# Fitting a nanobody to a FAS1 domain-containing protein

A surface that mixes oily and charged groups poses a chemical problem: a binder must cover the hydrocarbon without stranding charges away from water. Our target, a FAS1 domain-containing protein from Pentapetalae, presents such a site to a nanobody. All structures and binding effects here are computed, and would need experiments to confirm them.

Target sequence: MALPSLFILLFLLGFAESQSFTHPFNRTDLQAAIGDMRAKSYYGFAMLLQMLNGTSQPTRDLTFLMPDDKELSASSISIYEVEEFLLKHAIPMPLYFNDLSHFPTGTLVPSGNSSKMIRIHNRGRGDFFVNNAQIVSANVCLNSMIKCHGVDAIIEYDN

Starting nanobody: DVQLVESGGGLVQAGGSLRLSCAASGFTVGDYTMYWGRQAPGKGREWVSGIMAGTTTTAYASSVKGRFTISRDNAKNTLYLQMNNLKPEDTALYYCARGDGKELFGTYWGQGTQVTVSS

Here is the predicted structure of the unmutated complex.
Amino acid sequence: MALPSLFILLFLLGFAESQSFTHPFNRTDLQAAIGDMRAKSYYGFAMLLQMLNGTSQPTRDLTFLMPDDKELSASSISIYEVEEFLLKHAIPMPLYFNDLSHFPTGTLVPSGNSSKMIRIHNRGRGDFFVNNAQIVSANVCLNSMIKCHGVDAIIEYDN
Amino acid sequence: DVQLVESGGGLVQAGGSLRLSCAASGFTVGDYTMYWGRQAPGKGREWVSGIMAGTTTTAYASSVKGRFTISRDNAKNTLYLQMNNLKPEDTALYYCARGDGKELFGTYWGQGTQVTVSS
């Protein structure tokens, strides 16, 4: 009686303590973010995410920094560059704009590609820059752990 | 190979304090942006606090700013969340996560540790 109960308890505790998870596929979270992007007329960025949605890979909880459709249509992004482009337009934490706006000017933040750095210019009163690009549409994604904000230019890196 | 194991949760009275730990293996915690998230019963996940790769730069959700402090100890490869002045609305499953990497569709987080704040 006591030995089976102790074995079951130790087994359950062992399972609870020793595992890390690949995030279960958040197709619901990604589709919610895509829906939010479309609702605010970020159709080009939503399409880029949709093009990668057919993989079986889990989605990271990120903050996307989205150029509008005019900026994207003026760019030449090949299918082979889409993932790198999306990583360069992301912060590797899911931040609402209020959380993001706590970063002072001069803060260096990794992009979703950790070898590329975003420099913050926080001038207050809605003047918030990520490298060359101003955030012009805050908190576009509200229905999942994927956060997103609109920017007025494609983000450029000095590397 | 990458593992994150949270601990330090429990039942605490409102106004009390807890310190959560996140033991990391398979990578050096100081080399990556790390964050804490939480999920209350019946609610979506909420970002709580983050600390930037290779720096002491920290950020907090407005709901916890001034009450919670994120830190890390690189020698122990461990991330911490000091939670003070706890409120019933802080009741949640708390998990740590590694936020940066080279691939869009990879993520690492632990199973979480339960925090319950009684009124």
């Amino acid at each position: 009686m006591a030995l089976p109960s102790l074995f079951i308890l130790l087994f359950l505790l062992g399972f609870a303590e020793s595992q890390s998870f690949t995030h279960p596929f958040n197709r619901t979270d990604l589709q919610a973010a895509i829906g939010d992007m479309r609702a605010k007329s970020y159709y080009g960025f939503a399409m880029l995410l949709q093009m990668l949605n057919g993989t079986s890979q889990p989605t990271r909880d990120l903050t996307f920094l989205m150029p509008d459709d005019k900026e994207l249509s003026a760019s030449s992004i090949s299918i082979y560059e889409v993932e790198e482009f999306l990583l360069k337009h992301a912060i590797p934490m899911p931040l609402y704009f209020n959380d993001l706006s706590h970063f002072p000017t001069g803060t260096l933040v990794p992009s979703g590609n950790s070898s590329k750095m975003i420099r913050i210019h926080n001038r207050g009163r809605g003047d918030f820059f990520v490298n060359n690009a101003q955030i012009v549409s805050a908190n576009v994604c509200l229905n999942s752990m994927i956060k997103c904000h609109g920017v007025d230019a494609i983000i450029e890196y000095d590397n | 190979d990458v593992q994150l194991v949270e601990s330090g949760g429990g039942l605490v009275q409102a106004g009390g304090s807890l310190r959560l730990s996140c033991a990391a293996s398979g990578f050096t915690v100081g080399d990556y942006t790390m964050y804490w998230g939480r999920q209350a019963p019946g609610k979506g996940r909420e970002w709580v606090s983050g600390i930037m790769a290779g720096t002491t730069t920290t950020a907090y959700a407005s709901s916890v700013k001034g009450r919670f402090t994120i830190s890390r100890d690189n020698a122990k490869n461990t991330l911490y969340l000091q939670m003070n002045n706890l409120k019933p609305e802080d009741t949640a499953l708390y998990y740590c996560a590694r936020g940066d990497g080279k691939e869009l569709f990879g993520t690492y987080w632990g199973q979480g540790t339960q925090v319950t704040v009684s009124s």

Numbering is sequential along each chain, not by an antibody scheme. Of the binder's three recognition loops, CDR1 and CDR2 start near target Met93, while CDR3 runs past target Arg60.

## Glycine 50 to leucine, glycine 99 to proline, glycine 101 to arginine, leucine 104 to isoleucine

Binder Gly50 grazes target Met93, and Gly101 grazes target Arg60, Gly112 and Ser114. Binder Gly99 and Leu104 make backbone hydrogen bonds to target Arg60, and the leucine nestles against target Phe64, Glu83, Leu86 and Leu87.

Following these mutations, the complex shows severely impaired predicted binding. No reliable pose emerges. Replacing three glycines may crowd or stiffen the loops, but no single cause is isolated.

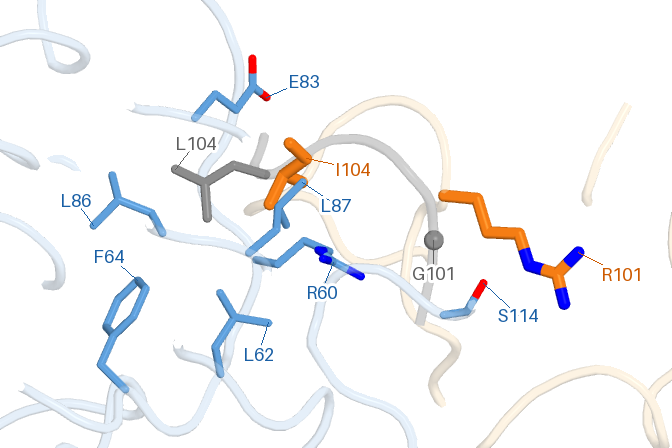
Leucine 104 to isoleucine and glycine 101 to arginine are overlaid on the earlier pose near target Arg60 and Leu87, with old side chains gray, new ones orange and target residues blue. Each close-up shows one of several predicted models, with close polar atoms joined by dashes; a bond that most other predictions lack is treated as absent in the text.

## Glycine 50 to arginine, glycine 101 to phenylalanine, lysine 102 to arginine, leucine 104 to isoleucine

Three of those binder positions change again, joined by Lys102, which brushes target Leu87. Set against the running best, this mutant's computed binding is far inferior. It cannot be placed confidently, perhaps because two bulky side chains replace glycines.

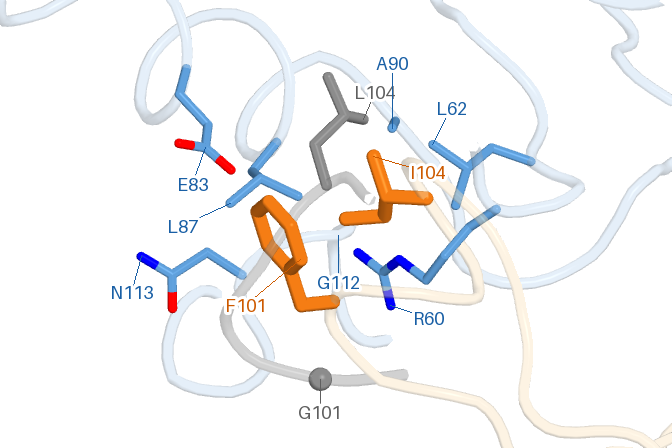
Leucine 104 to isoleucine and glycine 101 to phenylalanine are overlaid on the earlier pose near target Leu87 and Gly112.

## Threonine 33 to tyrosine, leucine 104 to glycine, phenylalanine 105 to lysine, tyrosine 108 to isoleucine

Binder Thr33 rests on target Met93. Beside the binder's Leu104, Phe105 covers target Leu52, Gln57, Pro58 and Thr59, while binder Tyr108 has no steady partner.

The modelled mutant looks like a much worse binder than the running best, with no dependable pose. Losing the leucine's hydrophobic contacts plausibly contributes.

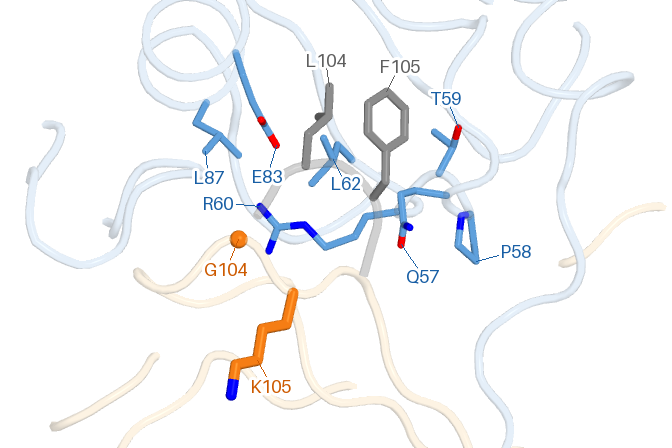
Leucine 104 to glycine and phenylalanine 105 to lysine are overlaid on the earlier pose near target Pro58 and Leu87.

## Lysine 102 to tyrosine, leucine 104 to aspartate, phenylalanine 105 to isoleucine, glycine 106 to arginine

This CDR3 stretch meets the target's leucines, and its Gly106 skims target Pro58 and Arg60. The mutant is predicted to be strongly affinity-lowering. Its placement is uncertain, though burying aspartate among leucines would probably be costly.

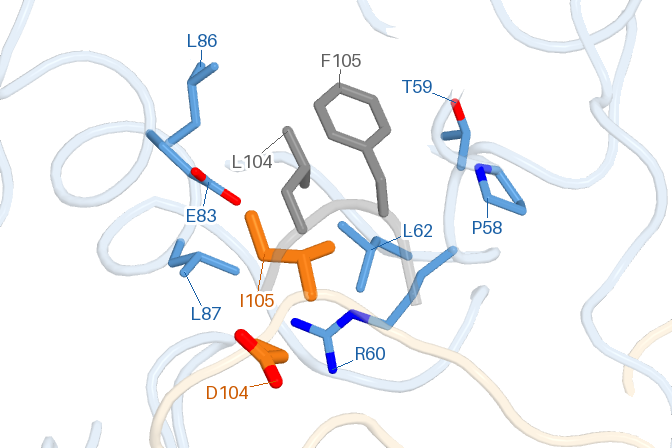
Phenylalanine 105 to isoleucine and leucine 104 to aspartate are overlaid on the earlier pose near target Pro58 and Leu86.

## Aspartate 100 to tryptophan, glycine 101 to alanine

Binder Asp100 lies against target Pro92, and Gly101 near target Ser114. Following both mutations, modelled binding is impaired. Added bulk may disturb the loop, but there are no trustworthy contacts to inspect.

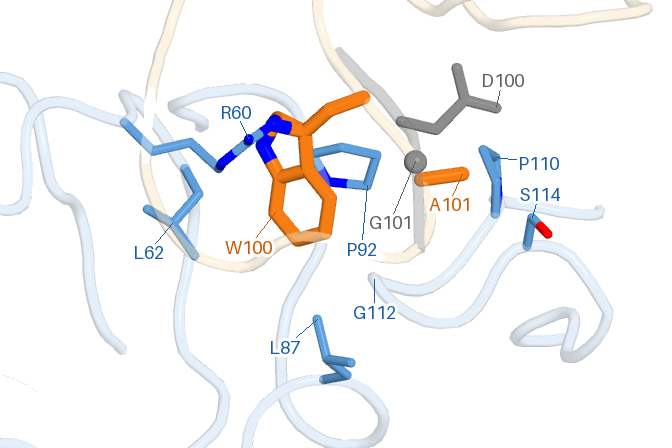
Aspartate 100 to tryptophan and glycine 101 to alanine appear near target Pro92 and Ser114.

## Phenylalanine 105 to asparagine, threonine 107 to tryptophan

Binder Phe105 covers the patch around target Pro58, and Thr107 leans on target Arg60. Compared with the running best, predicted binding is far inferior. With no credible pose, contacts cannot explain the loss.

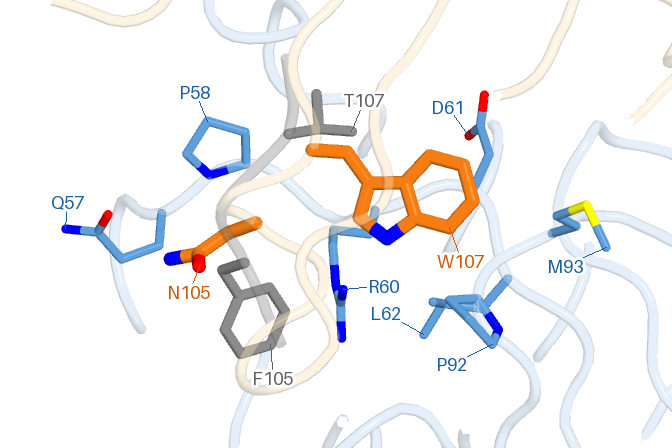
Threonine 107 to tryptophan and phenylalanine 105 to asparagine are overlaid on the earlier pose near target Pro58 and Arg60.

## Glycine 99 to arginine

Binder Gly99 offers a backbone hydrogen bond to target Arg60. In the prediction, this mutant looks neither better nor worse than the running best, which remains the starting design.

The arginine reaches target Pro92, but binder Asp100 loses its contact there. Such gains and losses appear to cancel.

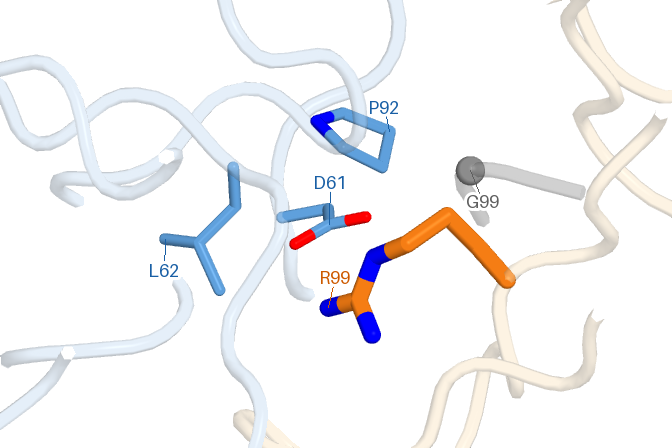
Glycine 99 to arginine appears beside target Asp61, Leu62 and Pro92.

## Glutamate 103 to serine

Binder Glu103 also makes a backbone hydrogen bond to target Arg60. The mutant is computed to be affinity-enhancing and becomes the running best.

Serine keeps that bond and adds one to target Glu83, while binder Asp100 gains a backbone bond to target Arg60. A small hydroxyl donor probably suits the nearby carboxylate better than another negative charge does.

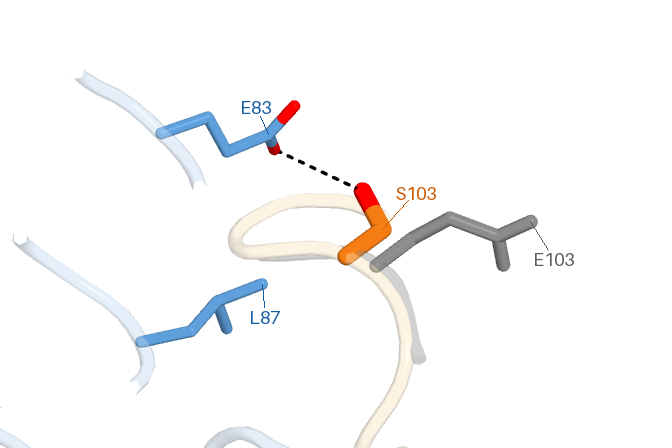
Glutamate 103 to serine appears beside target Glu83 and Leu87.

## Glycine 101 to tyrosine, phenylalanine 105 to glutamate

Binder Gly101 now bonds backbone to backbone with target Ser114, and Phe105 touches target Leu52, Thr55, Gln57 and Thr59. Following these mutations, the complex shows greatly impaired computed binding and no settled pose. Tyrosine may distort the loop, or glutamate may be poorly accommodated near the target's leucine.

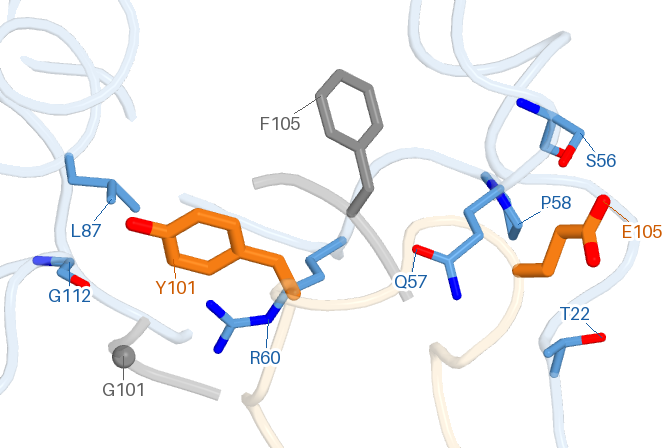
Glycine 101 to tyrosine and phenylalanine 105 to glutamate are overlaid on the earlier pose near target Gln57 and Gly112.

## Methionine 52 to phenylalanine, phenylalanine 105 to tryptophan

In CDR2, Met52 sits on target Met93, Phe103, Val109 and Pro110, while binder Phe105 still adjoins target Leu52. Set against the running best, this mutant's predicted binding is far superior, and both mutations carry forward.

Binder Phe52 keeps methionine's partners and adds target Ile91 and Pro92. The tryptophan trades target Thr55 for Pro58. A rigid ring at binder position 52 may cover its hydrophobic patch more fully, although neither mutation is tested alone.

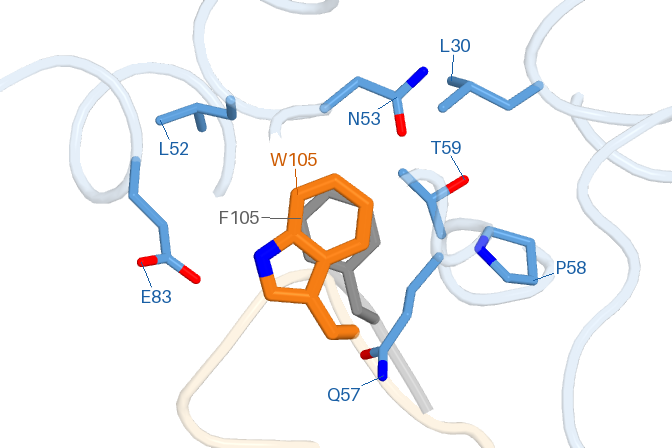
Phenylalanine 105 to tryptophan appears beside target Leu52, Gln57, Pro58 and Thr59.

## Aspartate 100 to tyrosine, leucine 104 to valine

Binder Asp100 now only grazes target Arg60, while Leu104 retains its original partners. The modelled mutant looks like a much worse binder than the running best.

Tyrosine meets target Pro92. Valine touches target Leu62 and Leu87, but loses target Phe64, Glu83, Leu86 and the leucine's backbone bonds. It may be too short, though tyrosine could share the blame.

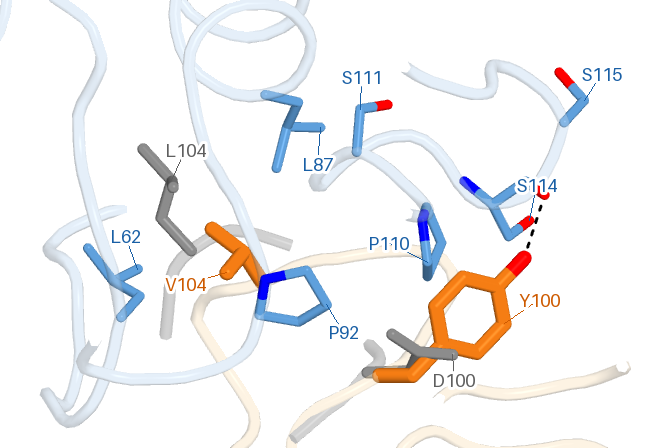
Leucine 104 to valine and aspartate 100 to tyrosine appear near target Leu87 and Pro92, with the old binder overlaid on the new pose.

## Alanine 59 to phenylalanine

Binder Ala59, in CDR2, rests against target Phe103. The mutation is predicted to be sharply affinity-lowering.

The ring gains no new partner. Meanwhile, binder Thr57 loses target Phe103, binder Phe52 loses target Ile91, and binder Leu104 loses its bond to target Glu83. The extra volume probably wedges the surfaces apart.

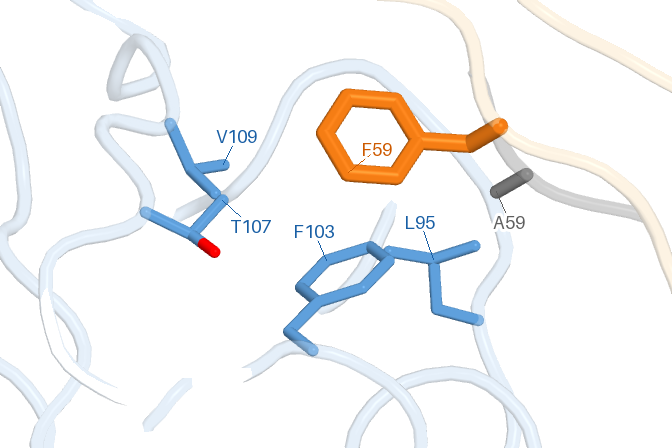
Alanine 59 to phenylalanine appears beside target Leu95, Phe103 and Val109.

## Glycine 99 to arginine, lysine 102 to glycine, tryptophan 105 to phenylalanine, glycine 106 to tyrosine

Binder Gly99, Lys102 and Gly106 each brush target Arg60, while Trp105 covers target Leu52 and Gln57 through Thr59. Following these mutations, computed binding is essentially unchanged, so the running best stays.

The new arginine hydrogen-bonds to target Thr59 and the Arg60 backbone. However, binder Arg45 loses its salt bridge to target Asp29 and approaches the like-charged target Arg60, possibly offsetting that gain.

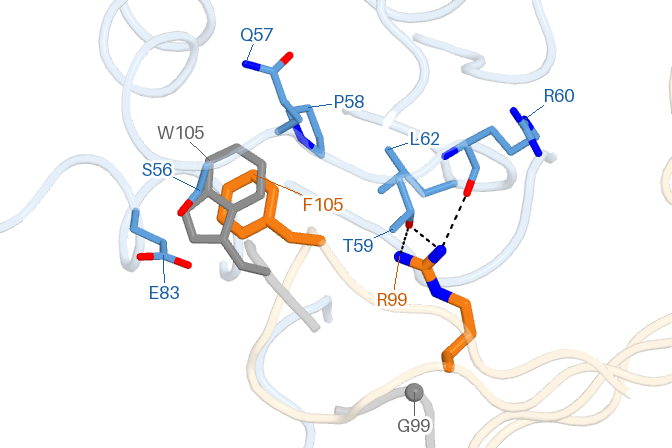
Tryptophan 105 to phenylalanine and glycine 99 to arginine appear near target Pro58, Thr59 and Arg60.

## Glycine 99 to arginine, leucine 104 to isoleucine, tryptophan 105 to alanine, threonine 107 to valine

Binder Gly99 and Thr107 lightly touch target Arg60, whereas Leu104 presses on the cluster around target Leu86, and Trp105 on target Leu52 and Gln57 through Thr59. Compared with the running best, predicted binding is superior, and all four mutations are kept.

The arginine contacts target Leu62 and Pro92. Isoleucine lacks the leucine's backbone bonds but meets target Leu52, Leu62, Leu86 and Leu87. Alanine and valine make only glancing contact. Removing the neighboring ring may let isoleucine settle among these leucines, but the contributions cannot be separated.

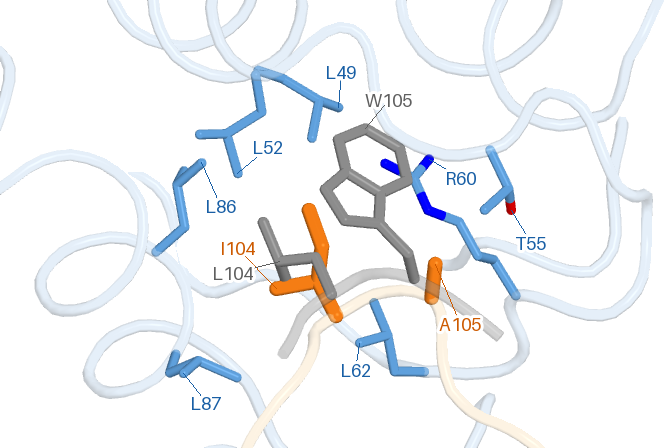
Leucine 104 to isoleucine and tryptophan 105 to alanine appear near target Leu52, Leu62, Leu86 and Leu87.

## Isoleucine 104 to glutamate

Binder Ile104 sits among those target leucines. In the model, the mutant looks like a far worse binder than the running best and lacks a reliable pose. A carboxylate buried here would likely shed water without finding a compensating partner.

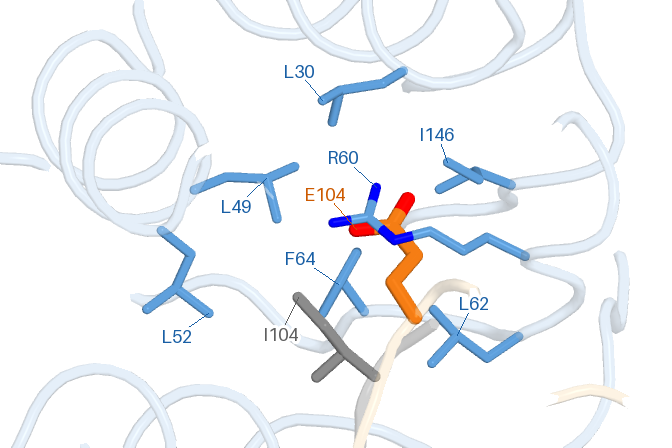
Isoleucine 104 to glutamate is overlaid on the earlier pose near target Leu52, Leu62 and Phe64.

## Glycine 50 to glutamate

Binder Gly50 just reaches target Met93. This mutant is computed to be strongly affinity-lowering, and its placement is unresolved. Leucine and arginine here also accompany large losses, suggesting limited room whatever the charge.

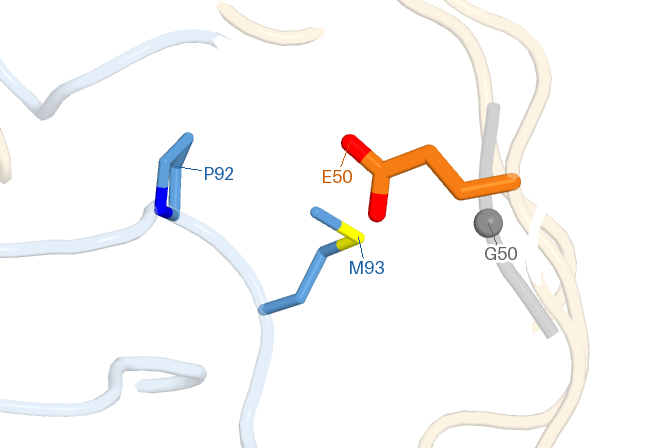
Glycine 50 to glutamate appears beside target Pro92 and Met93.

## The resulting design

The best design overall carries Phe52, Arg99, Ser103, Ile104, Ala105 and Val107. It is predicted to bind far better than the start, with a confidently modelled interface.

Final nanobody: DVQLVESGGGLVQAGGSLRLSCAASGFTVGDYTMYWGRQAPGKGREWVSGIFAGTTTTAYASSVKGRFTISRDNAKNTLYLQMNNLKPEDTALYYCARRDGKSIAGVYWGQGTQVTVSS

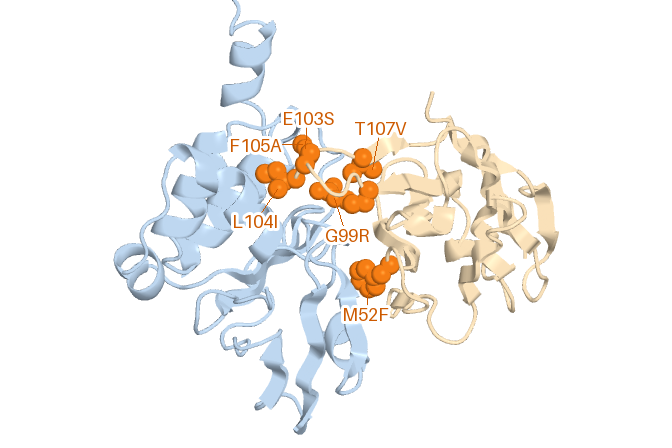
The final complex shows the target in pale blue, the binder in pale orange and the changed side chains as orange spheres.

## What this target wants

The predictions favor covering two hydrophobic patches. Binder Phe52 and Trp47 lay aromatic rings around target Met93, while binder position 104 supplies leucine or isoleucine to the target's leucine cluster. Context matters: isoleucine appears in an improvement only alongside binder Arg99, Ala105 and Val107, a combination that needs no ring at 105.

Polar contacts complete the modelled interface. Binder Arg45 forms salt bridges with target Asp29 and Asp61, binder Tyr35 hydrogen-bonds to target Asp61, and binder Gly101 pairs with the target's Ser114 backbone. At binder position 103, serine is favored over glutamate.

On the binder, the predictions argue against negative charge at 104 and bulk at 59. They also favor keeping glycine at 50 and, less certainly because it never changes alone, at 101.